# Nanobody design against a Panacea domain-containing protein

The site on this Panacea domain-containing protein from Pseudomonadota poses a problem of mixed chemistry. Aromatic and aliphatic side chains, mostly on helices, lie among acidic and amide groups, so a binder has to cover greasy surface without stranding polar atoms away from water.

Target sequence: MTPLKLQKMVFYADAWYMALNGDRELIPDQFEAWVHGPVVRELYNRFSDYKWRAIDEEIRCPELPGEVKKHLDEIYQVFGGYSAWELEQMTHQEKPWLMAREGVPDGATCQNVIDKKVTAAFYRAMAS

The binder is a 112-residue nanobody (VHH), numbered sequentially along the chain, as is the target, without an antibody numbering scheme.

Starting design: EVQLVESGGGLVQAGGSLRLSCVASGINVEDHVLAWYRQPPGNERDWVATIYRAIKHSADSVKGRFTVSRDNAKNTLYLQMNSLEPEDTATYYCWDRENKIWGQGTLVTVSS

Folding the sequences together gives this model.
């Protein structure tokens, strides 16, 4: 899994968690509306040295509540088969990223924070 | 034996609505990654929507207009199609990812 794909998978995991669990965040981190889709800056900094290569360091699976593990497994089943580029294109056509980019020229860098209330509402509407 | 049987296709005017059904046997629809695909005349099959448990995802071309759902008690997958356009004309198939099984398809024709 590349760093870009990891960022998108984490975004969808948090988005659907909030949509299905009364706006409760899966992670406390904020997503910024970067050119290539939603990004957690801390996560970017950790894995930036891989660039477009697959992350190959060994990472121990932490103990997670059973409902969180189930949720992550379901997210992986639905989204894990997409390429990083496909996931990027998906986020570019969805309100959370688009709204945070309002007024920003196409292709311009920005660090605008994606509003998690907008994110939760958008995916909740898809779930119904 | 795993079987998927689509129904509900037909002729509809642009702007109309249609609900497709896919009745499954040999699996529990809640436990499988299921999808709708469509094949426009003379073209390849295109992905439409996927459902697994509570998680849904649909193609950009149908987002906001089509909704995938299921009824576990009836072991049936649905595709609710609203605001239909002539470009939605296709044979619609349901698909079970785990078993790699297709249904027979149901034809949807949207007239202008």
């Amino acid at each position: 899994m590349t760093p870009l794909k990891l960022q998108k998978m984490v975004f969808y995991a948090d988005a659907w968690y909030m949509a299905l669990n009364g706006d409760r965040e899966l992670i406390p981190d904020q997503f910024e509306a970067w050119v290539h889709g939603p990004v957690v800056r801390e996560l970017y900094n950790r894995f930036s040295d891989y660039k477009w290569r697959a992350i190959d360091e060994e990472i121990r699976c932490p103990e997670l509540p059973g409902e969180v593990k189930k949720h992550l497994d379901e997210i992986y089943q639905v989204f894990g088969g997409y390429s990083a580029w496909e996931l990027e294109q998906m986020t570019h056509q969805e309100k959370p990223w688009l709204m945070a980019r309002e007024g920003v020229p196409d292709g311009a860098t920005c660090q605008n924070v994606i509003d998690k209330k907008v994110t939760a509402a958008f995916y909740r509407a898809m779930a119904s | 034996e795993v079987q998927l049987v689509e129904s509900g296709g037909g002729l509809v005017q642009a702007g109309g609505s249609l609900r497709l059904s896919c009745v499954a046997s040999g699996i529990n629809v809640e436990d499988h990654v299921l999808a709708w695909y469509r094949q426009p005349p003379g073209n390849e099959r295109d992905w439409v929507a996927t459902i697994y448990r509570a998680i849904k995802h649909s193609a950009d071309s149908v987002k906001g207009r089509f909704t995938v759902s299921r009824d576990n008690a009836k072991n049936t997958l649905y595709l609710q199609m609203n605001s239909l356009e002539p470009e939605d004309t296709a044979t619609y198939y349901c698909w079970d990812r785990e078993n790699k099984i297709w249904g027979q398809g149901t034809l949807v024709t949207v007239s202008s």

All complexes here are computer models, and all binding outcomes are predictions drawn from them, not measurements. Each mutant is built on and compared with the parent sequence, meaning the best design up to that point.

## 1. Y52K and A54G

Both mutations fall in the binder's CDR2, where Tyr52 rests against the target's Glu74 and Gln77, and Ala54 against its Leu20. With Y52K and A54G in place, the binder is predicted to bind less well, and the parent sequence stays.

The mutant has no reliable modeled pose. Losing the aromatic ring could cost packing, and glycine could loosen the loop, but the two effects cannot be separated.

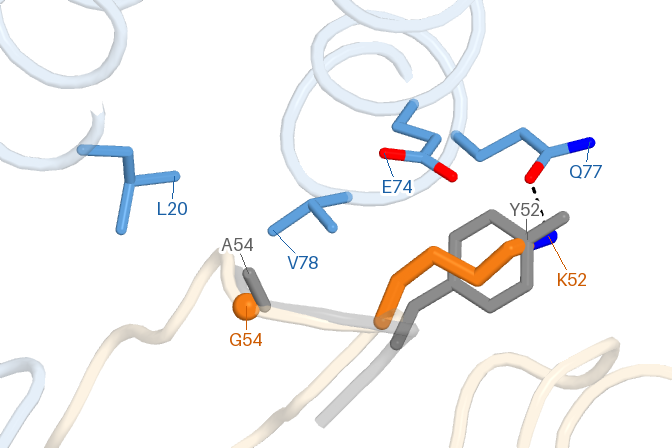
Y52K and A54G near the target's Leu20, Glu74, Gln77 and Val78, with old side chains in gray, new ones in orange and target residues in blue. Only one of the repeated predictions is pictured each time, with dashes for its possible hydrogen bonds; the text goes by what most predictions agree on, which may be fewer bonds.

## 2. R53L

The binder's Arg53, in CDR2, lies against the target's Glu74 and close to the like charge of its Lys70. Judged against the parent sequence, the R53L mutant's predicted hold on the target is looser, so it is dropped.

Its placement is too uncertain to read contacts from. Leucine removes any repulsion from Lys70, but a positive group beside the acidic Glu74 may be worth more than that relief.

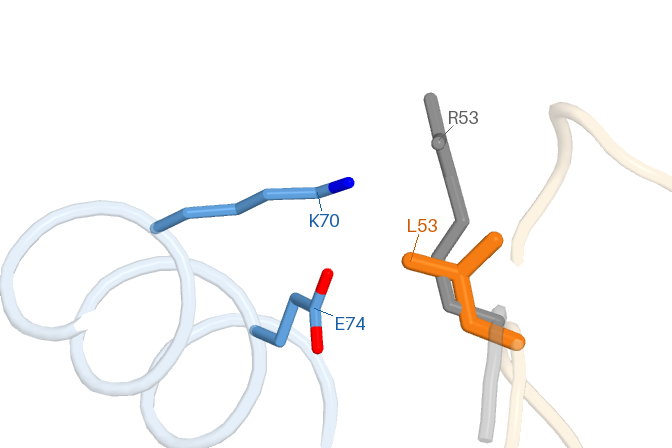
R53L with the target's Lys70 and Glu74.

## 3. R53K and H57I

Arg53 changes here together with another CDR2 residue, His57, which contacts the target's Phe79, Tyr82 and Met90 and hydrogen-bonds to Tyr82. For the R53K/H57I mutant, computed affinity rises sharply, and it becomes the parent sequence.

Lys53 still meets the target's Glu74, without the close approach to Lys70. Ile57 gives up the hydrogen bond but keeps the packing and adds the target's Val78. In the binder's framework, Lys63 leaves the target's Met126 and settles more closely against its Glu94. Reduced repulsion and a better hydrophobic match are both plausible causes, and neither mutation can be credited alone.

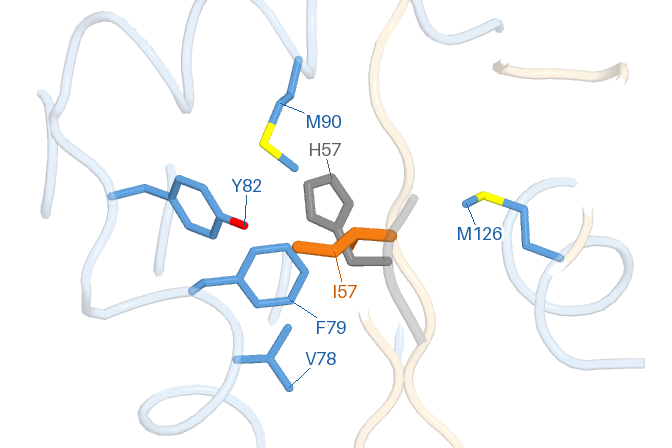
H57I among the target's Val78, Phe79, Tyr82, Met90 and Met126.

## 4. R97W

In the binder's CDR3, Arg97 hydrogen-bonds to the backbone of the target's Gln77. The takeaway for R97W is that predicted binding deteriorates badly, so Arg97 stays.

No dependable pose emerges. Arginine offers several hydrogen-bond donors on a long, flexible chain, and a rigid indole probably cannot reach the same backbone carbonyl.

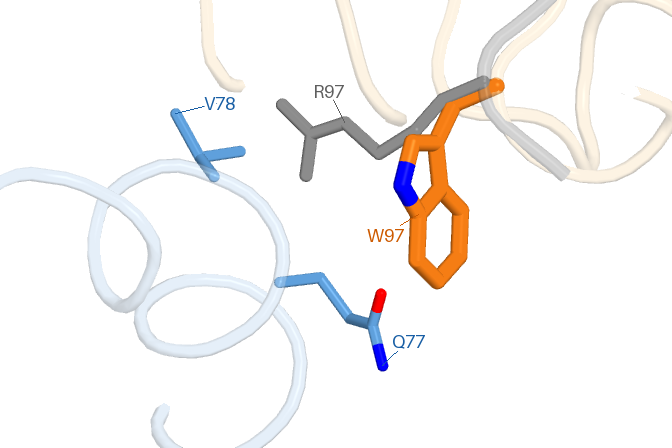
R97W laid onto the parent's pose, beside the target's Gln77 and Val78.

## 5. K53I

The mutation K53I replaces the CDR2 lysine that lies against the target's Glu74. The modeled outcome is a steep decline in binding, and the lysine is kept.

The mutant cannot be placed with confidence. Leucine and isoleucine have now both fared worse than the basic residues they replace, suggesting that this acidic spot prefers a flexible, positively charged neighbor.

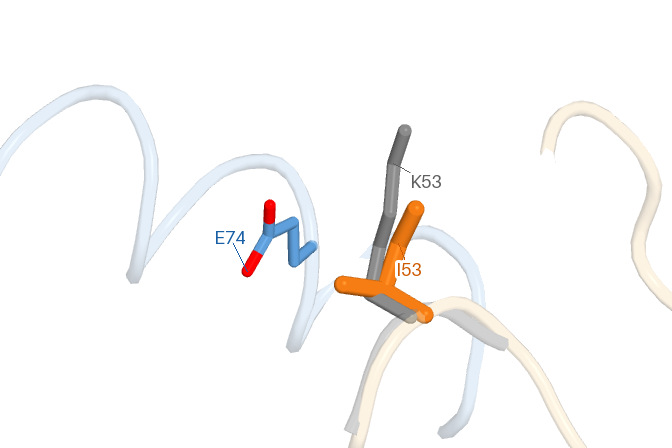
K53I next to the target's Glu74.

## 6. I55F and K56R

The binder's Ile55, in CDR2, nestles among the target's Trp16, Glu74, Ile75, Val78 and Phe79. Next to it, Lys56 touches the target's Ala127 and hydrogen-bonds to its backbone. Together, I55F and K56R are expected to lower affinity greatly, and neither is adopted.

The model settles on no trustworthy arrangement. Arginine preserves the charge, so an oversized ring in the hydrophobic pocket is the likelier problem, although the pair does not establish this.

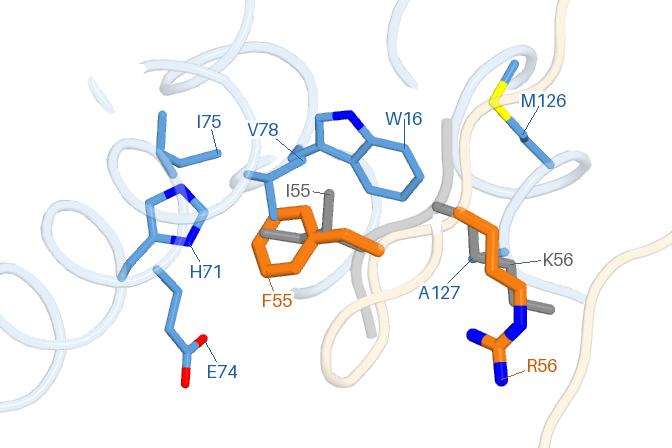
I55F and K56R with the target's Trp16, His71, Glu74, Ile75, Val78, Met126 and Ala127.

## 7. Y52K and I55Y

In the current parent sequence, Tyr52 covers the target's Glu74, Gln77 and Val78, while Ile55 occupies the neighboring pocket. With Y52K and I55Y in place, the binder is predicted to bind far worse, and the parent sequence stands.

The new contacts nevertheless look attractive. Lys52 forms a salt bridge with the target's Glu74 and a hydrogen bond to Gln77. Tyr55 reaches the target's Leu20 and hydrogen-bonds to its His71. The binder's Trp47 also meets the target's Met90 and Tyr82, hydrogen-bonding to the latter. However, position 52 loses Val78 and position 55 loses Phe79. Added polar bonds, which must compete with water, apparently do not repay the lost hydrophobic fit.

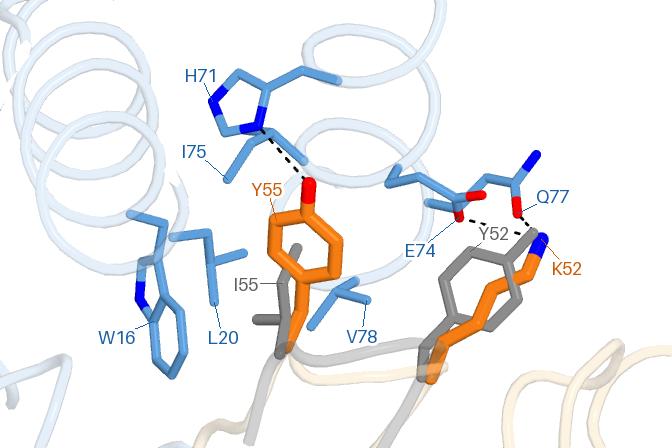
I55Y and Y52K with the target's Trp16, Leu20, His71, Glu74, Ile75, Gln77 and Val78.

## 8. Y52I

This mutation changes only the binder's Tyr52, the ring lying over the target's Glu74, Gln77 and Val78. Compared with the parent sequence, the Y52I mutant has a much looser computed hold on the target and is set aside.

There is no credible pose to inspect, but the single change shows that hydrophobicity alone is not enough. Tyrosine's broad face and polar tip probably suit this partly polar surface better than a short, branched chain.

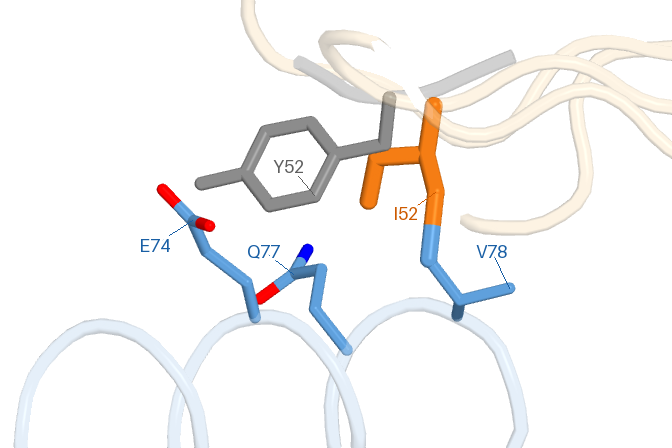
Y52I beside the target's Glu74, Gln77 and Val78.

## 9. I55E and I57L

Both CDR2 isoleucines change: Ile55 in the pocket by the target's Trp16, and Ile57 against the target's Val78, Phe79, Tyr82 and Met90. For the I55E/I57L mutant, predicted affinity falls a long way, so both isoleucines remain.

The binding geometry is unresolved. Burying a carboxylate among nonpolar groups, near the target's own Glu74, is likely to be costly and may mask any effect of leucine at position 57.

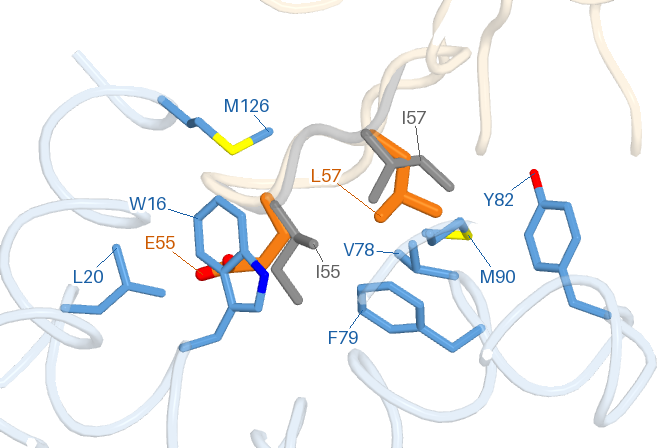
I55E and I57L superimposed on the parent's pose, with the target's Trp16, Leu20, Val78, Phe79, Tyr82, Met90 and Met126.

## 10. V33L

The binder's Val33, in CDR1, only grazes the target's Gln77. The upshot of V33L is that modeled binding improves, and this mutant becomes the parent sequence.

Leu33 brushes the target's Val78 as well as Gln77, and the binder's Arg97 gains a further hydrogen bond to Gln77. Since the direct contact stays light, the benefit may be partly indirect, with the longer side chain helping to position the arginine.

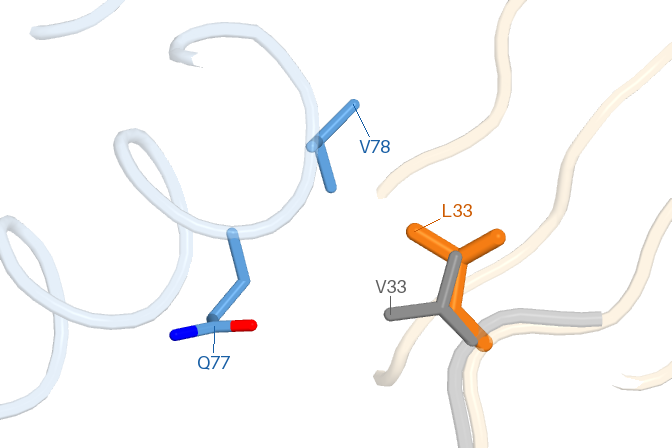
V33L near the target's Gln77 and Val78.

## 11. A54K

The mutation A54K puts a long, charged side chain in place of the CDR2 alanine that touches the target's Leu20. The predicted outcome is essentially no change in binding, and the parent sequence keeps Ala54.

Lys54 contacts the same leucine. Its hydrocarbon stem probably stands in for alanine's methyl group while the charged end stays in water.

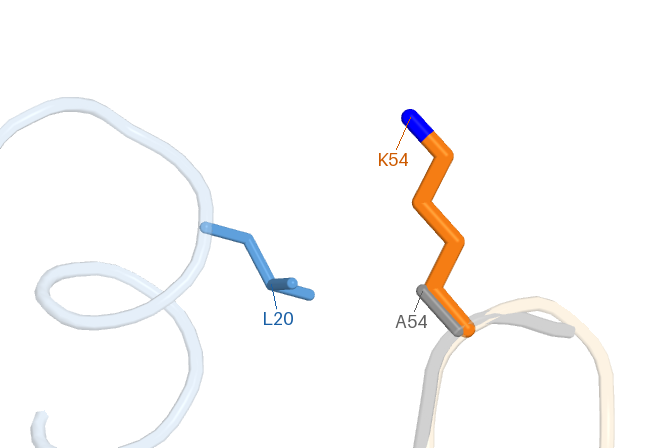
A54K against the target's Leu20.

## 12. Y52N and I55H

The binder's Tyr52 and Ile55 both contact the target's Glu74 and Val78, with Ile55 extending to Trp16, Ile75 and Phe79. Y52N with I55H is expected to reduce affinity severely, and the pair is not carried forward.

No convincing pose is found. Asparagine covers much less surface than tyrosine, and histidine brings polar nitrogens into a greasy pocket, so either could be responsible.

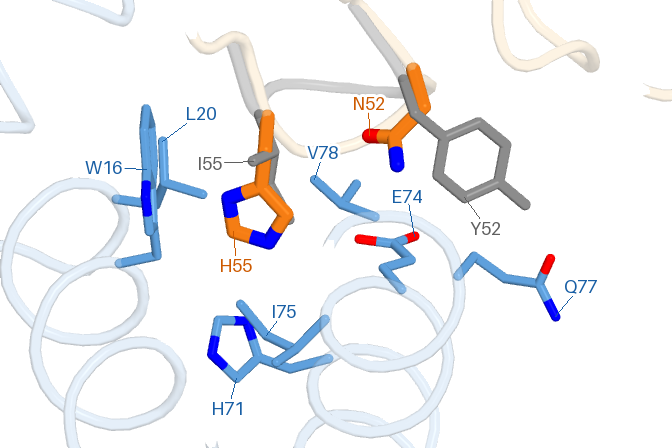
I55H and Y52N overlaid on the parent's pose, with the target's Trp16, Leu20, His71, Glu74, Ile75, Gln77 and Val78.

## 13. T50V

The binder's Thr50, in CDR2, makes only glancing contact with the target's Tyr82. With T50V in place, the binder is predicted to bind much more weakly, so threonine is retained.

Val50 touches Tyr82 just as lightly, and the binder's Trp47 now leans on that tyrosine. These contacts do not explain the loss. The threonine hydroxyl may help organize the binder itself, but that is conjecture.

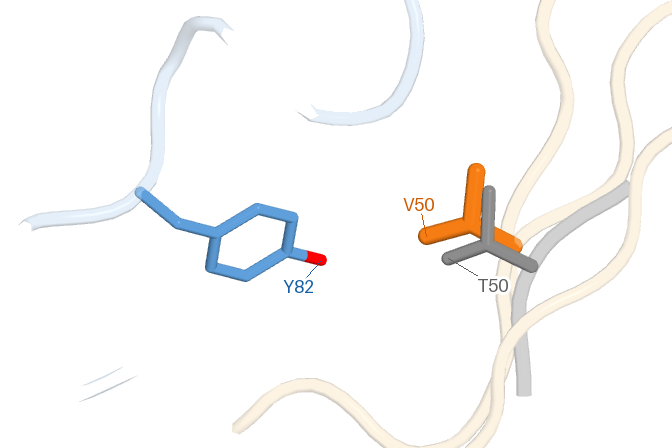
T50V near the target's Tyr82.

## 14. S58Y

Ser58, in the binder's CDR2, scarcely reaches the target's Met126. Measured against the parent sequence in the model, the S58Y mutant's predicted hold is firmer, and it takes over as the parent sequence.

Tyr58 makes substantial contact with Met126. Methionine pairs well with aromatic rings, and the larger side chain likely fills space that serine leaves empty.

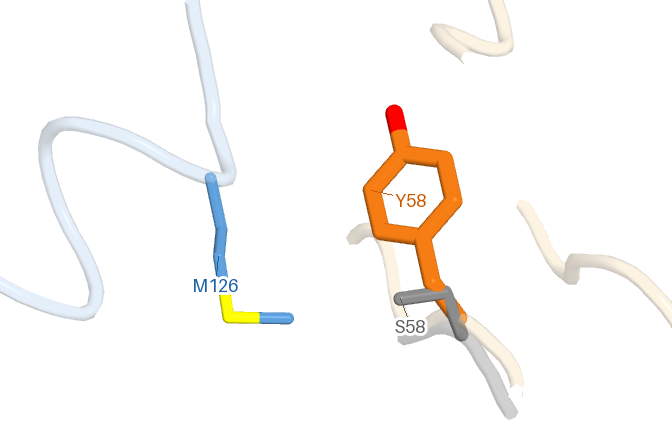
S58Y alongside the target's Met126.

## 15. L33F and I55F

The binder's Leu33 skims the target's Gln77 and Val78, while Ile55 sits in the pocket that includes the target's Phe79. For the L33F/I55F mutant, computed affinity drops steeply, leaving the parent sequence unchanged.

Phe33 makes the same faint contacts as leucine. Phe55 picks up the target's Leu20 and His71 but loses Phe79, as tyrosine does at this position. An aromatic ring seems unable to sit where isoleucine does, although L33F may contribute to the loss.

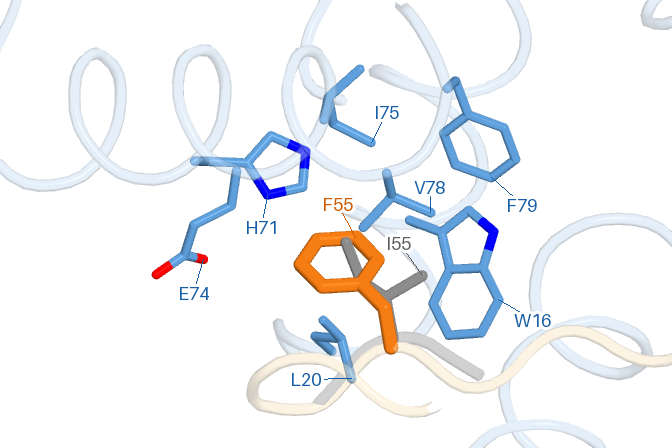
I55F with the target's Trp16, Leu20, His71, Glu74, Ile75, Val78 and Phe79.

## 16. Y52L and I55L

Leucine replaces both the binder's Tyr52, over the target's Glu74, Gln77 and Val78, and its Ile55, in the adjoining pocket. The result for Y52L with I55L is that predicted binding worsens greatly, and the mutant is discarded.

Leu52 keeps tyrosine's partners, and the binder's Lys63 gains a hydrogen bond to the backbone of the target's Met90. Leu55 retains the pocket contacts except for the target's Phe79. Even an isomer may therefore fit poorly here, though losing the ring at position 52 could also account for the decline.

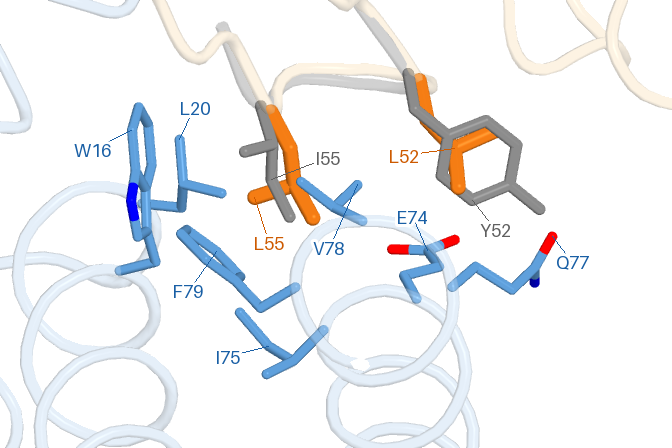
I55L and Y52L with the target's Trp16, Leu20, Glu74, Ile75, Gln77, Val78 and Phe79.

## The resulting design

The best design carries V33L, R53K, H57I and S58Y. It is predicted to bind far better than the starting design, and its interface is modeled with confidence.

Final sequence: EVQLVESGGGLVQAGGSLRLSCVASGINVEDHLLAWYRQPPGNERDWVATIYKAIKIYADSVKGRFTVSRDNAKNTLYLQMNSLEPEDTATYYCWDRENKIWGQGTLVTVSS

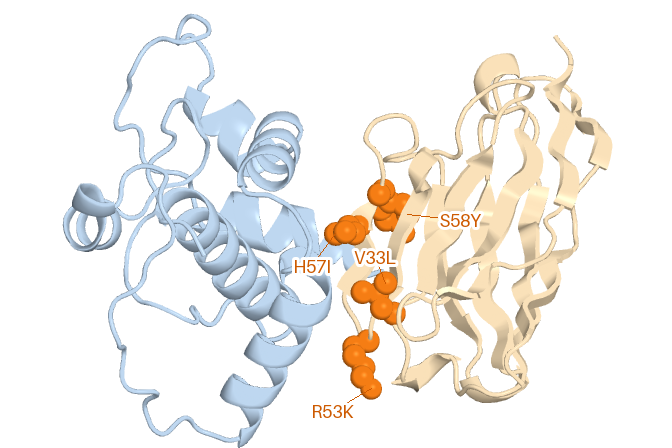
The whole final complex, with the target in pale blue, the binder in pale orange and side chains that differ from the start as orange spheres.

## What the target wants from a binder

The predictions favor an interface carried by CDR2, with closely fitted hydrophobic side chains at its center. Binder Ile55 fills the pocket formed by the target's Trp16, Ile75, Val78 and Phe79, and binder Ile57 extends this packing to the target's Tyr82. Every replacement of Ile55 fares much worse, though always alongside another mutation, and those with a usable pose all lose Phe79.

Around this core, the models favor tyrosine at binder position 52 over the target's Glu74, Gln77 and Val78, lysine at 53 beside Glu74, and tyrosine at 58 against Met126. Binder Arg97 supplies hydrogen bonds to the target's Gln77, possibly helped by leucine at 33. The binder's Lys56, Asp60 and Lys63 complete the rim, meeting the target's Ala127, Gln93 and Glu94 respectively, the last through a salt bridge. Position 54 accepts either alanine or lysine.

The predictions argue against aromatic or polar residues at binder position 55, aliphatic residues at 52 or 53, tryptophan at 97 and valine at 50. They also suggest that extra hydrogen bonds and salt bridges are a poor trade for snug packing on the target's Val78 and Phe79.